A binder that settles against a helical protein surface has to satisfy two kinds of chemistry at once. It must cover exposed nonpolar groups closely enough to exclude water, and it must offer new partners to the polar groups that lose water in the process. Here that problem was posed to a 124-residue nanobody (VHH) by subunit IIA of a PTS lactose/cellobiose transporter from Coriobacteriales. All structures and binding effects described below were predicted by computation, and none was measured.

Target sequence: MAGQLGDKPLTEQEVTELCYQIISSVGTAKSLYIDSISKAQNYHFDEAQQLVKEGDEAFIKGRNAHLQLLAHNAKGQNIPINLLLIHAEDQLSDTETVRTLADKFIDVYRRLHQMEV

Starting nanobody: QVQLVESGGGLVQAGGSLKVSCAASGRISRIFSSAWFRQAPGKEREFVSGIIWDGLTVYADSVKGRFTISRDNTKNTVSLQMDSLKPEDTAVYYCAAKALVERSSGRLVGGDYWGQGTQVTVSS

Computed backbone of the complex, before any changes:
């Protein structure tokens, strides 16, 4: 696991890879959470929950990559802010919000379904 | 079964160019991202370039300005155009993808998939 940091600073290439990993993983999660809402809209609740589970697994990978950046910053490595890093932070925050909303929308569709039965 | 198959590797002189490609096959519902990694003998595998579903491209500093990643969604392929090649670029190049795939049961599952690699050798 590349997360074993020791005392060595991350190289620029390693920071770039972590940013890519954040963006790719949380973007995957976000897509799955949005898909879960679509499944719940059609009352396919088992599929919706499976997609949320798949999204959570992808999100954990992005959070782990983000934690490596945070750990090196806490140890005093000055990680330069650039557009790729800003995009990674933005996508992580967006995906957390979408995850919360997915739960709420699925709940709404469950209640609507109960009213129709 | 999902397979990623790289092609286009070979031997090239320093300063030359080479294009590697990766084709994804199988029951793929969606590809969220594709990337190239490389591993030289005795070294750890390292990130080279990636492309995200929204078109964002990312490059390792060691290849910026020399390598270009591109994607053809109609063929489920990703390619890496490698220009101004150096002996230090010699490695096995691996394609990777994050994808949503359909299992034989019909269930959709997310995963990380890797190809078997293609050798690129840059002679001095």
């Amino acid at each position: 696991m590349a997360g074993q940091l020791g005392d060595k600073p991350l190289t620029e290439q390693e920071v770039t890879e972590l940013c890519y990993q954040i963006i790719s993983s949380v973007g995957t999660a976000k897509s799955l959470y949005i898909d879960s809402i679509s499944k719940a809209q059609n009352y396919h609740f088992d599929e919706a929950q499976q997609l949320v589970k798949e999204g959570d697994e992808a999100f954990i990978k992005g959070r782990n990559a983000h934690l490596q950046l945070l750990a090196h910053n806490a140890k005093g490595q000055n990680i330069p802010i650039n557009l790729l890093l800003i995009h990674a932070e933005d996508q992580l925050s967006d995906t957390e919000t979408v995850r919360t909303l997915a739960d709420k929308f699925i709940d709404v569709y469950r209640r609507l379904h109960q009213m129709e039965v | 079964q999902v397979q990623l198959v790289e092609s286009g590797g070979g031997l090239v002189q320093a300063g030359g160019s080479l294009k590697v490609s990766c084709a994804a096959s199988g029951r793929i519902s969606r590809i969220f991202s594709s990337a190239w990694f490389r591993q030289a003998p005795g070294k750890e595998r390292e990130f080279v370039s990636g492309i995200i579903w929204d078109g964002l491209t990312v490059y390792a500093d060691s290849v910026k300005g020399r390598f270009t990643i591109s994607r053809d969604n109609t063929k489920n392929t990703v390619s890496l155009q490698m220009d101004s090649l150096k002996p230090e670029d010699t490695a096995v190049y691996y394609c990777a993808a994050k994808a949503l795939v359909e299992r034989s049961s019909g269930r959709l599952v997310g995963g990380d998939y890797w190809g078997q690699g293609t050798q690129v050798t840059v002679s001095s």

Residues are numbered sequentially along each chain, not by an antibody scheme. In the starting model, the binder's CDR2 and framework gathered around target Tyr20, Ile23 and Leu84, CDR1 lay across target Thr28, Ser31 and Leu32, and CDR3 reached target Glu54 and Lys61. Each step made substitutions in the binder and was compared with the parent sequence, the best design up to that point.

## Step 1: Positions 35 and 58

The substitutions p.Ala35Met in CDR1 and p.Val58Tyr in CDR2 gave a large predicted loss. Both original side chains had rested against target Tyr20, and Val58 also met target Leu84. The variant could not be placed reliably on the target, so its contacts were unknown. Enlarging both residues beside the same ring may have crowded it.

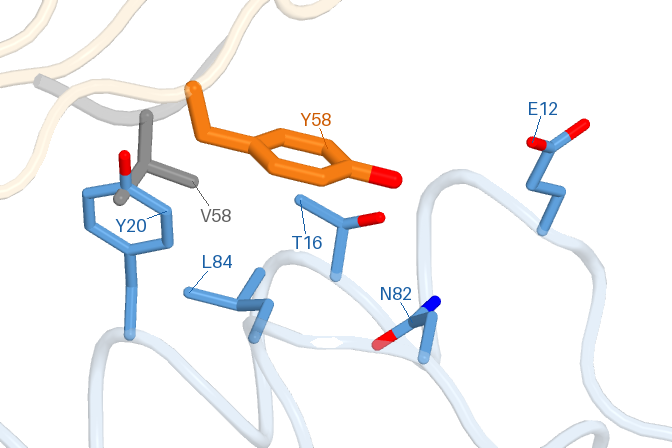
The p.Val58Tyr substitution is shown near target Thr16, Tyr20 and Leu84, with the old side chain gray, the new one orange and target residues blue. Each close-up shows one of several predicted models, with close polar atoms joined by dashes; a bond that most other predictions lack is treated as absent in the text.

## Step 2: Positions 50 and 53

With p.Gly50Tyr and p.Trp53Phe, both in CDR2, computed binding went down sharply. Gly50 had only grazed target Tyr20, and Trp53 had grazed target Gly27. Again no dependable binding geometry emerged. A ring in place of glycine could have demanded space that was unavailable, but the two effects were not separated.

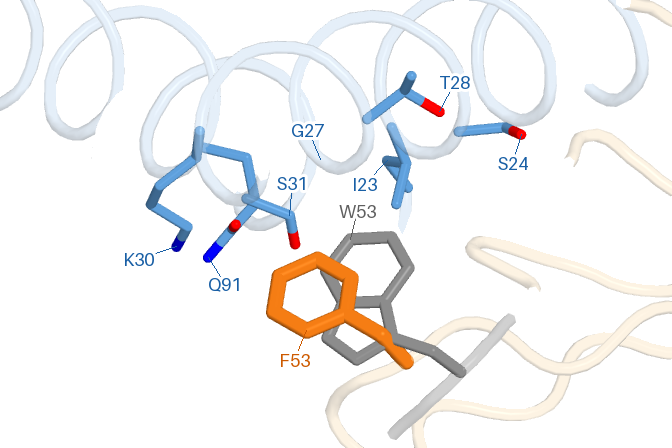
The p.Trp53Phe substitution is shown with target Gly27, Lys30 and Ser31.

## Step 3: Positions 33 and 98

Combining p.Ser33Tyr in CDR1 with p.Lys98Ser in CDR3 was predicted to destabilize the complex severely. Ser33 had sat at the edge of contact with target Tyr20 and Ser24, while Lys98 lay along target Ser24 and Ser25. The variant's placement was uncertain, leaving added bulk at 33 and lost reach at 98 both plausible causes.

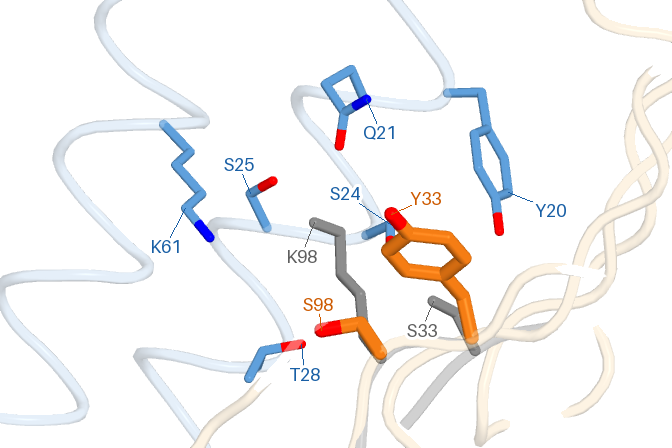
The p.Ser33Tyr and p.Lys98Ser substitutions are laid onto the earlier design's pose, beside target Tyr20, Ser24 and Ser25.

## Step 4: Positions 56 and 58

The CDR2 substitutions p.Leu56Phe and p.Val58Ile produced a predicted gain. Leu56 had touched only target Ile23, whereas Phe56 also reached target Leu84 and His87. Ile58 kept the valine's contacts with target Tyr20 and Leu84 and added Ile23. Together, the larger side chains probably covered this mostly nonpolar patch more completely.

The framework adjusted too: binder Phe37 met target Tyr20, and binder Phe47 gained packing on target Thr16 and a backbone hydrogen bond to Glu17. Hydrogen bonds from binder Ser34 and Glu46 were lost. Both substitutions were carried forward in the new parent sequence.

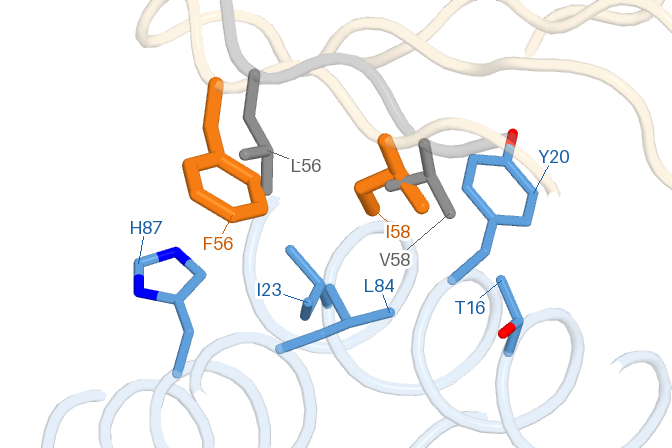
The p.Leu56Phe and p.Val58Ile substitutions are shown with target Tyr20, Ile23, Leu84 and His87.

## Step 5: Positions 32 and 98

A large predicted loss followed p.Phe32Ser in CDR1 and p.Lys98Thr in CDR3. The Phe32 ring had spanned target Thr28, Ser31 and Leu32; serine reached only Thr28, to which it hydrogen-bonded. Thr98 bonded to target Ser24 and touched Thr28, replacing the lysine's packing along Ser24 and Ser25. The new hydrogen bonds apparently did not make up for the lost coverage, perhaps because hydroxyl groups are already well satisfied in water.

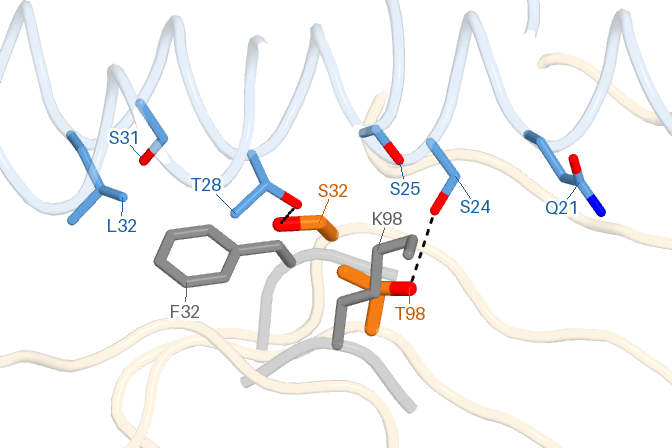
The p.Phe32Ser and p.Lys98Thr substitutions are shown with target Ser24, Ser25, Thr28, Ser31 and Leu32.

## Step 6: Positions 32 and 33

When p.Phe32Ser was paired with p.Ser33Asp in CDR1, computed binding went down. Ser32 again held only target Thr28, while Asp33 hydrogen-bonded to target Tyr20 and Ser24. Burying a carboxylate is costly, which may have offset those bonds. The decline was smaller than in step 5, hinting that retaining Lys98 helped, although position 33 also differed.

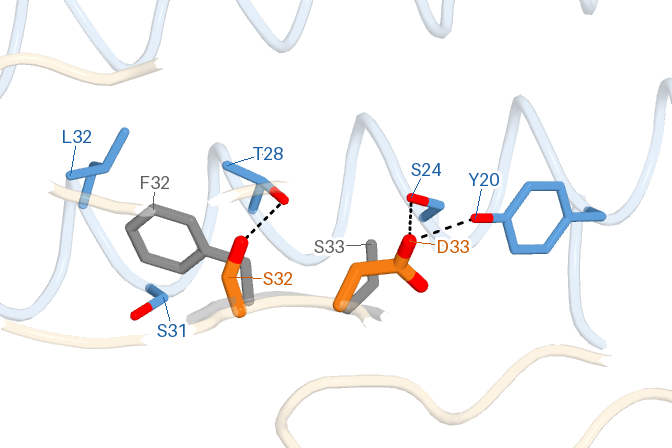
The p.Phe32Ser and p.Ser33Asp substitutions are shown with target Tyr20, Ser24, Thr28 and Leu32.

## Step 7: Positions 56 and 98

The pair p.Phe56Leu in CDR2 and p.Lys98Gly in CDR3 was predicted to destabilize the complex greatly. Leu56 kept target Ile23 and His87 but released Leu84, and Gly98 made no lasting contact. Binder Trp53 also lost the hold it had by then acquired on target Gly27 and Ser31. Serine, threonine and glycine at 98 had now each accompanied a large loss, suggesting that the long lysine side chain mattered, though it was never replaced alone.

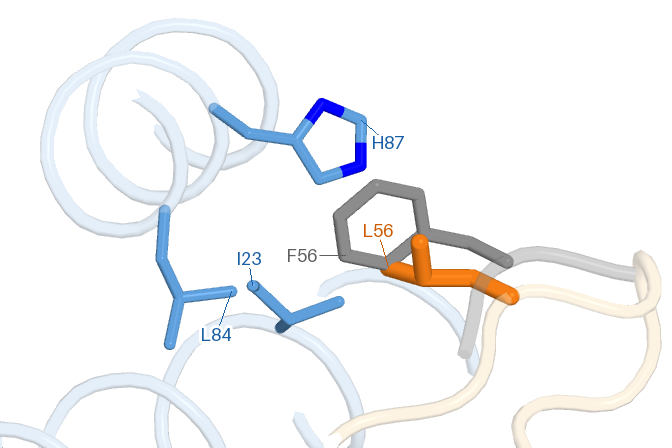
The p.Phe56Leu substitution is shown with target Ile23, Leu84 and His87.

## Step 8: Positions 100 and 110

Computed binding went up with p.Leu100Arg and p.Gly110Val in CDR3. Leu100 had lain against target Leu32; Arg100 instead formed a salt bridge with target Glu54. Val110 gave up the glycine's backbone hydrogen bond to Glu54 but packed against both that residue and Leu32. The substitutions appeared complementary, with arginine supplying a countercharge and valine taking over the nonpolar contact. Both entered the parent sequence.

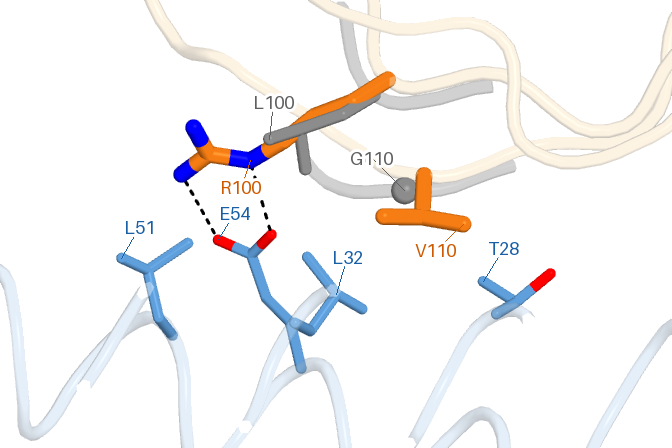
The p.Leu100Arg and p.Gly110Val substitutions are shown with target Leu32, Leu51 and Glu54.

## Step 9: Positions 54 and 56

Introducing p.Asp54Pro and p.Phe56Pro into CDR2 brought a predicted loss. Asp54 had only brushed target Gln91, and Pro54 made no stable contact. Pro56 retained target His87 but no longer reached Ile23 or Leu84. Binder Trp53 lost its contacts with target Gly27 and Ser31, and binder Ile58 left Ile23. Proline restricts the backbone, so the pair may have reshaped the loop as well as uncovering the patch.

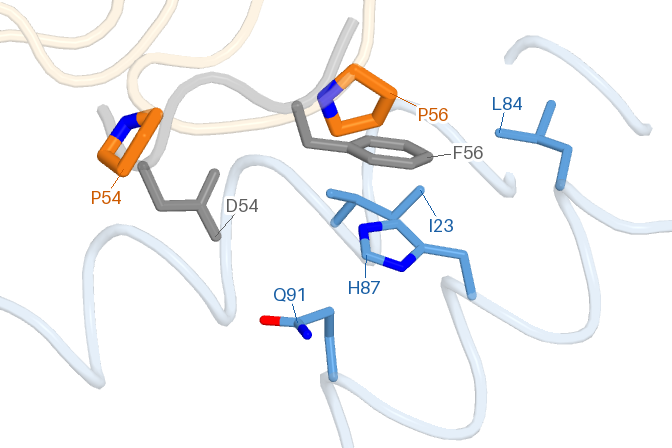
The p.Asp54Pro and p.Phe56Pro substitutions are shown with target Ile23, Leu84, His87 and Gln91.

## Step 10: Positions 59 and 108

The substitutions p.Tyr59Trp in CDR2 and p.Leu108Ile in CDR3 left computed binding essentially unchanged. Before and after, residue 59 only skimmed target Thr16 and residue 108 only skimmed target Glu54. Such peripheral positions probably had little to offer through conservative replacements. Binder Val110 lost contact with target Leu32 at no evident cost, and the parent sequence was kept.

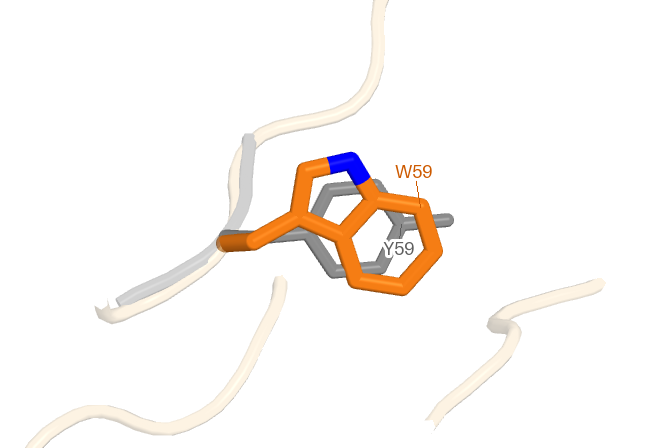
The p.Tyr59Trp substitution is shown with no target residue close enough to be drawn.

## Step 11: Positions 32 and 59

Neither a predicted gain nor a loss emerged from p.Phe32Glu in CDR1 with p.Tyr59Lys in CDR2. Glu32 touched target Thr28 and hydrogen-bonded to Ser31 but left Leu32, while Lys59 remained marginal. Binder Arg100 moved from target Glu54 to a salt bridge with Asp35, also contacting Ser31 and Leu32. This rearrangement, unavailable before step 8, may have compensated for the missing ring. An aromatic residue at 32 was therefore not essential in this background, but the variant was not adopted.

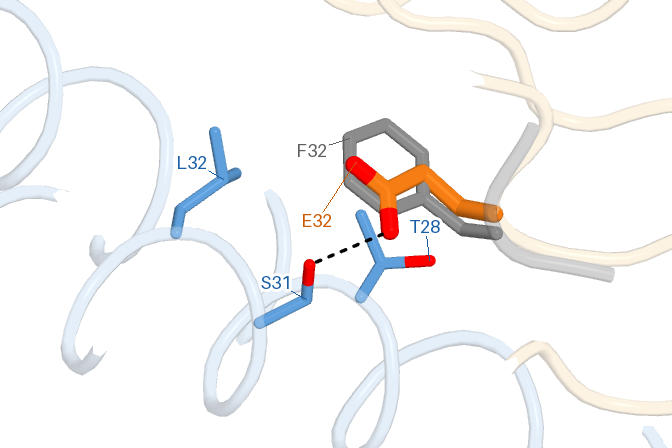
The p.Phe32Glu substitution is shown with target Thr28, Ser31 and Leu32.

## Step 12: Positions 35 and 59

Computed binding went down steeply with p.Ala35Leu in CDR1 and p.Tyr59Asp in CDR2. Neither new residue held a steady contact, so the alanine's packing on target Tyr20 disappeared. Binder Phe47 lost contacts with target Gln13 and Glu17, and Phe56 left target Leu84. Since position 59 had accepted tryptophan and lysine, and methionine at 35 had also accompanied a large loss, crowding at 35 was the likelier cause. A penalty from aspartate near target Glu12 or Glu17 could not be excluded.

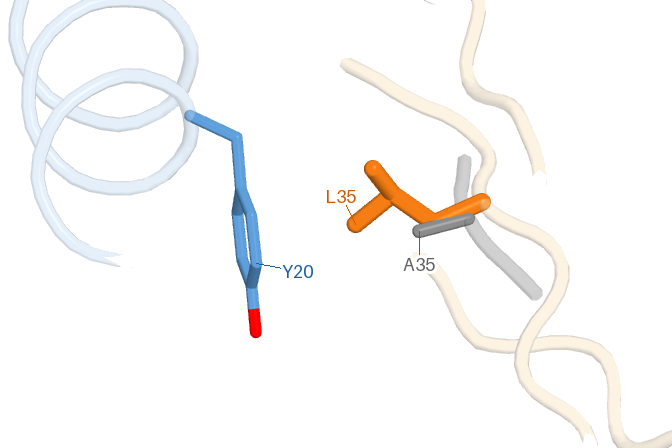
The p.Ala35Leu substitution is shown with target Tyr20.

## Step 13: Positions 53 and 56

With p.Trp53Glu and p.Phe56Leu in CDR2, computed binding stayed about level. Trp53 had hydrogen-bonded to the backbone of target Gly27 and lain against Lys30 and Ser31; Glu53 merely brushed Ser31. Leu56 touched only target Ile23. New hydrogen bonds from binder Ser33 and Glu46 may have compensated, but the contacts did not fully explain this tolerance. The parent sequence stayed, and the acceptance of Leu56 here pointed toward p.Lys98Gly as the main liability in step 7.

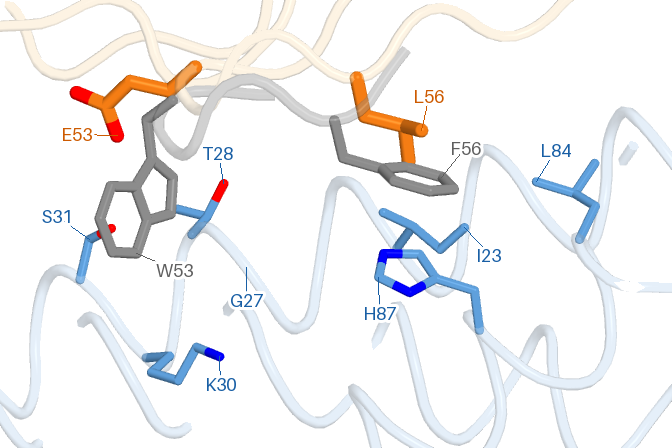
The p.Trp53Glu and p.Phe56Leu substitutions are shown with target Ile23, Gly27, Lys30, Ser31 and Leu84.

## Step 14: Positions 53 and 56

Placing tyrosine at both CDR2 positions, p.Trp53Tyr and p.Phe56Tyr, made no appreciable difference to computed binding. Tyr53 packed against target Gly27 and Ser31 without the tryptophan's hydrogen bond. Tyr56 kept target Leu84 and His87 but not Ile23. The new rings seemed to provide comparable cover, and neither was carried forward.

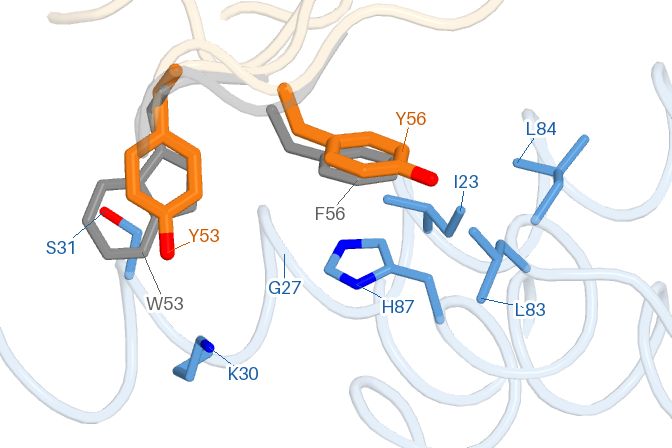
The p.Trp53Tyr and p.Phe56Tyr substitutions are shown with target Ile23, Gly27, Ser31, Leu84 and His87.

## Step 15: Positions 30 and 58

The pair p.Arg30Ser in CDR1 and p.Ile58Leu in CDR2 was predicted neither to stabilize nor to destabilize the complex. Ser30 lost the arginine's hydrogen bond to target Ser31 and its salt bridge with Asp35. Leu58 kept target Tyr20 and Leu84 but released Ile23. The salt bridge may have contributed little because water competes well for charges at an interface's edge. The parent sequence was retained.

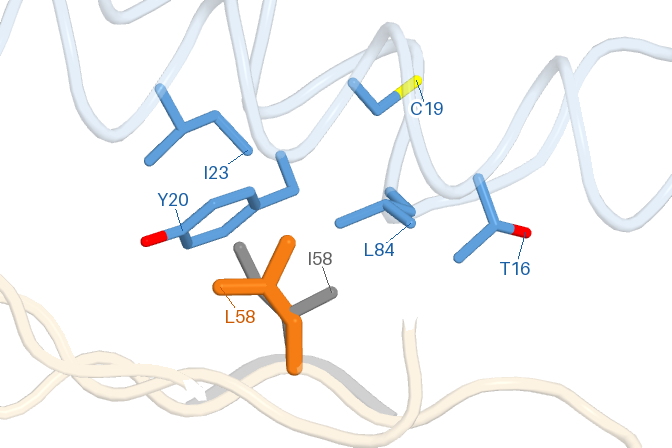
The p.Ile58Leu substitution is shown with target Tyr20, Ile23 and Leu84.

## The resulting design

The best design was that of step 8, carrying p.Leu56Phe, p.Val58Ile, p.Leu100Arg and p.Gly110Val. It showed a large predicted gain over the start, and its interface was modelled with confidence.

Final nanobody: QVQLVESGGGLVQAGGSLKVSCAASGRISRIFSSAWFRQAPGKEREFVSGIIWDGFTIYADSVKGRFTISRDNTKNTVSLQMDSLKPEDTAVYYCAAKARVERSSGRLVVGDYWGQGTQVTVSS

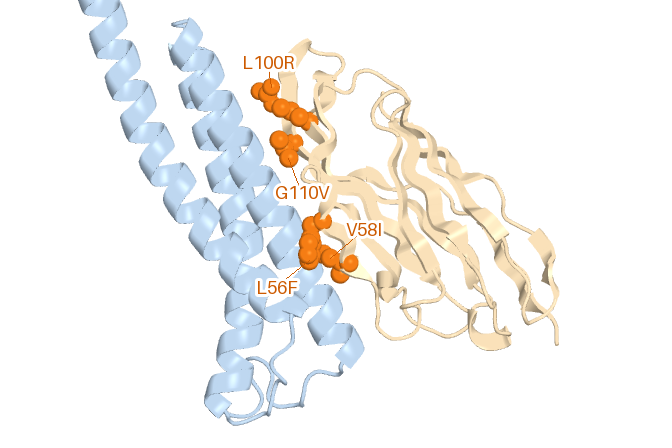
The whole final complex is shown with the target pale blue, the binder pale orange and the side chains that differ from the start as orange spheres.

## What the predictions favored

Although paired substitutions left individual contributions uncertain, the predictions favored close nonpolar cover of target Tyr20, Ile23, Leu84 and His87. Binder Phe47, Ile52, Phe56 and Ile58 supplied it, with leucine or tyrosine tolerated at 56 and leucine at 58. Beside target Tyr20, they favored keeping binder Ala35, Gly50 and Ser33 small.

Further along the site, they favored the long Lys98 against target Ser24, and a positive Arg100 with a compact nonpolar Val110 at target Glu54 and Leu32. Binder Phe32 suited target Thr28, Ser31 and Leu32, though glutamate served when Arg100 was present. Binder positions 30, 53, 59 and 108 accepted some change, while the salt bridge from binder Asp112 to target Lys61 went untested. The changes to avoid, on these predictions, were added bulk around target Tyr20, a short residue at 98, serine at 32 and paired prolines in CDR2.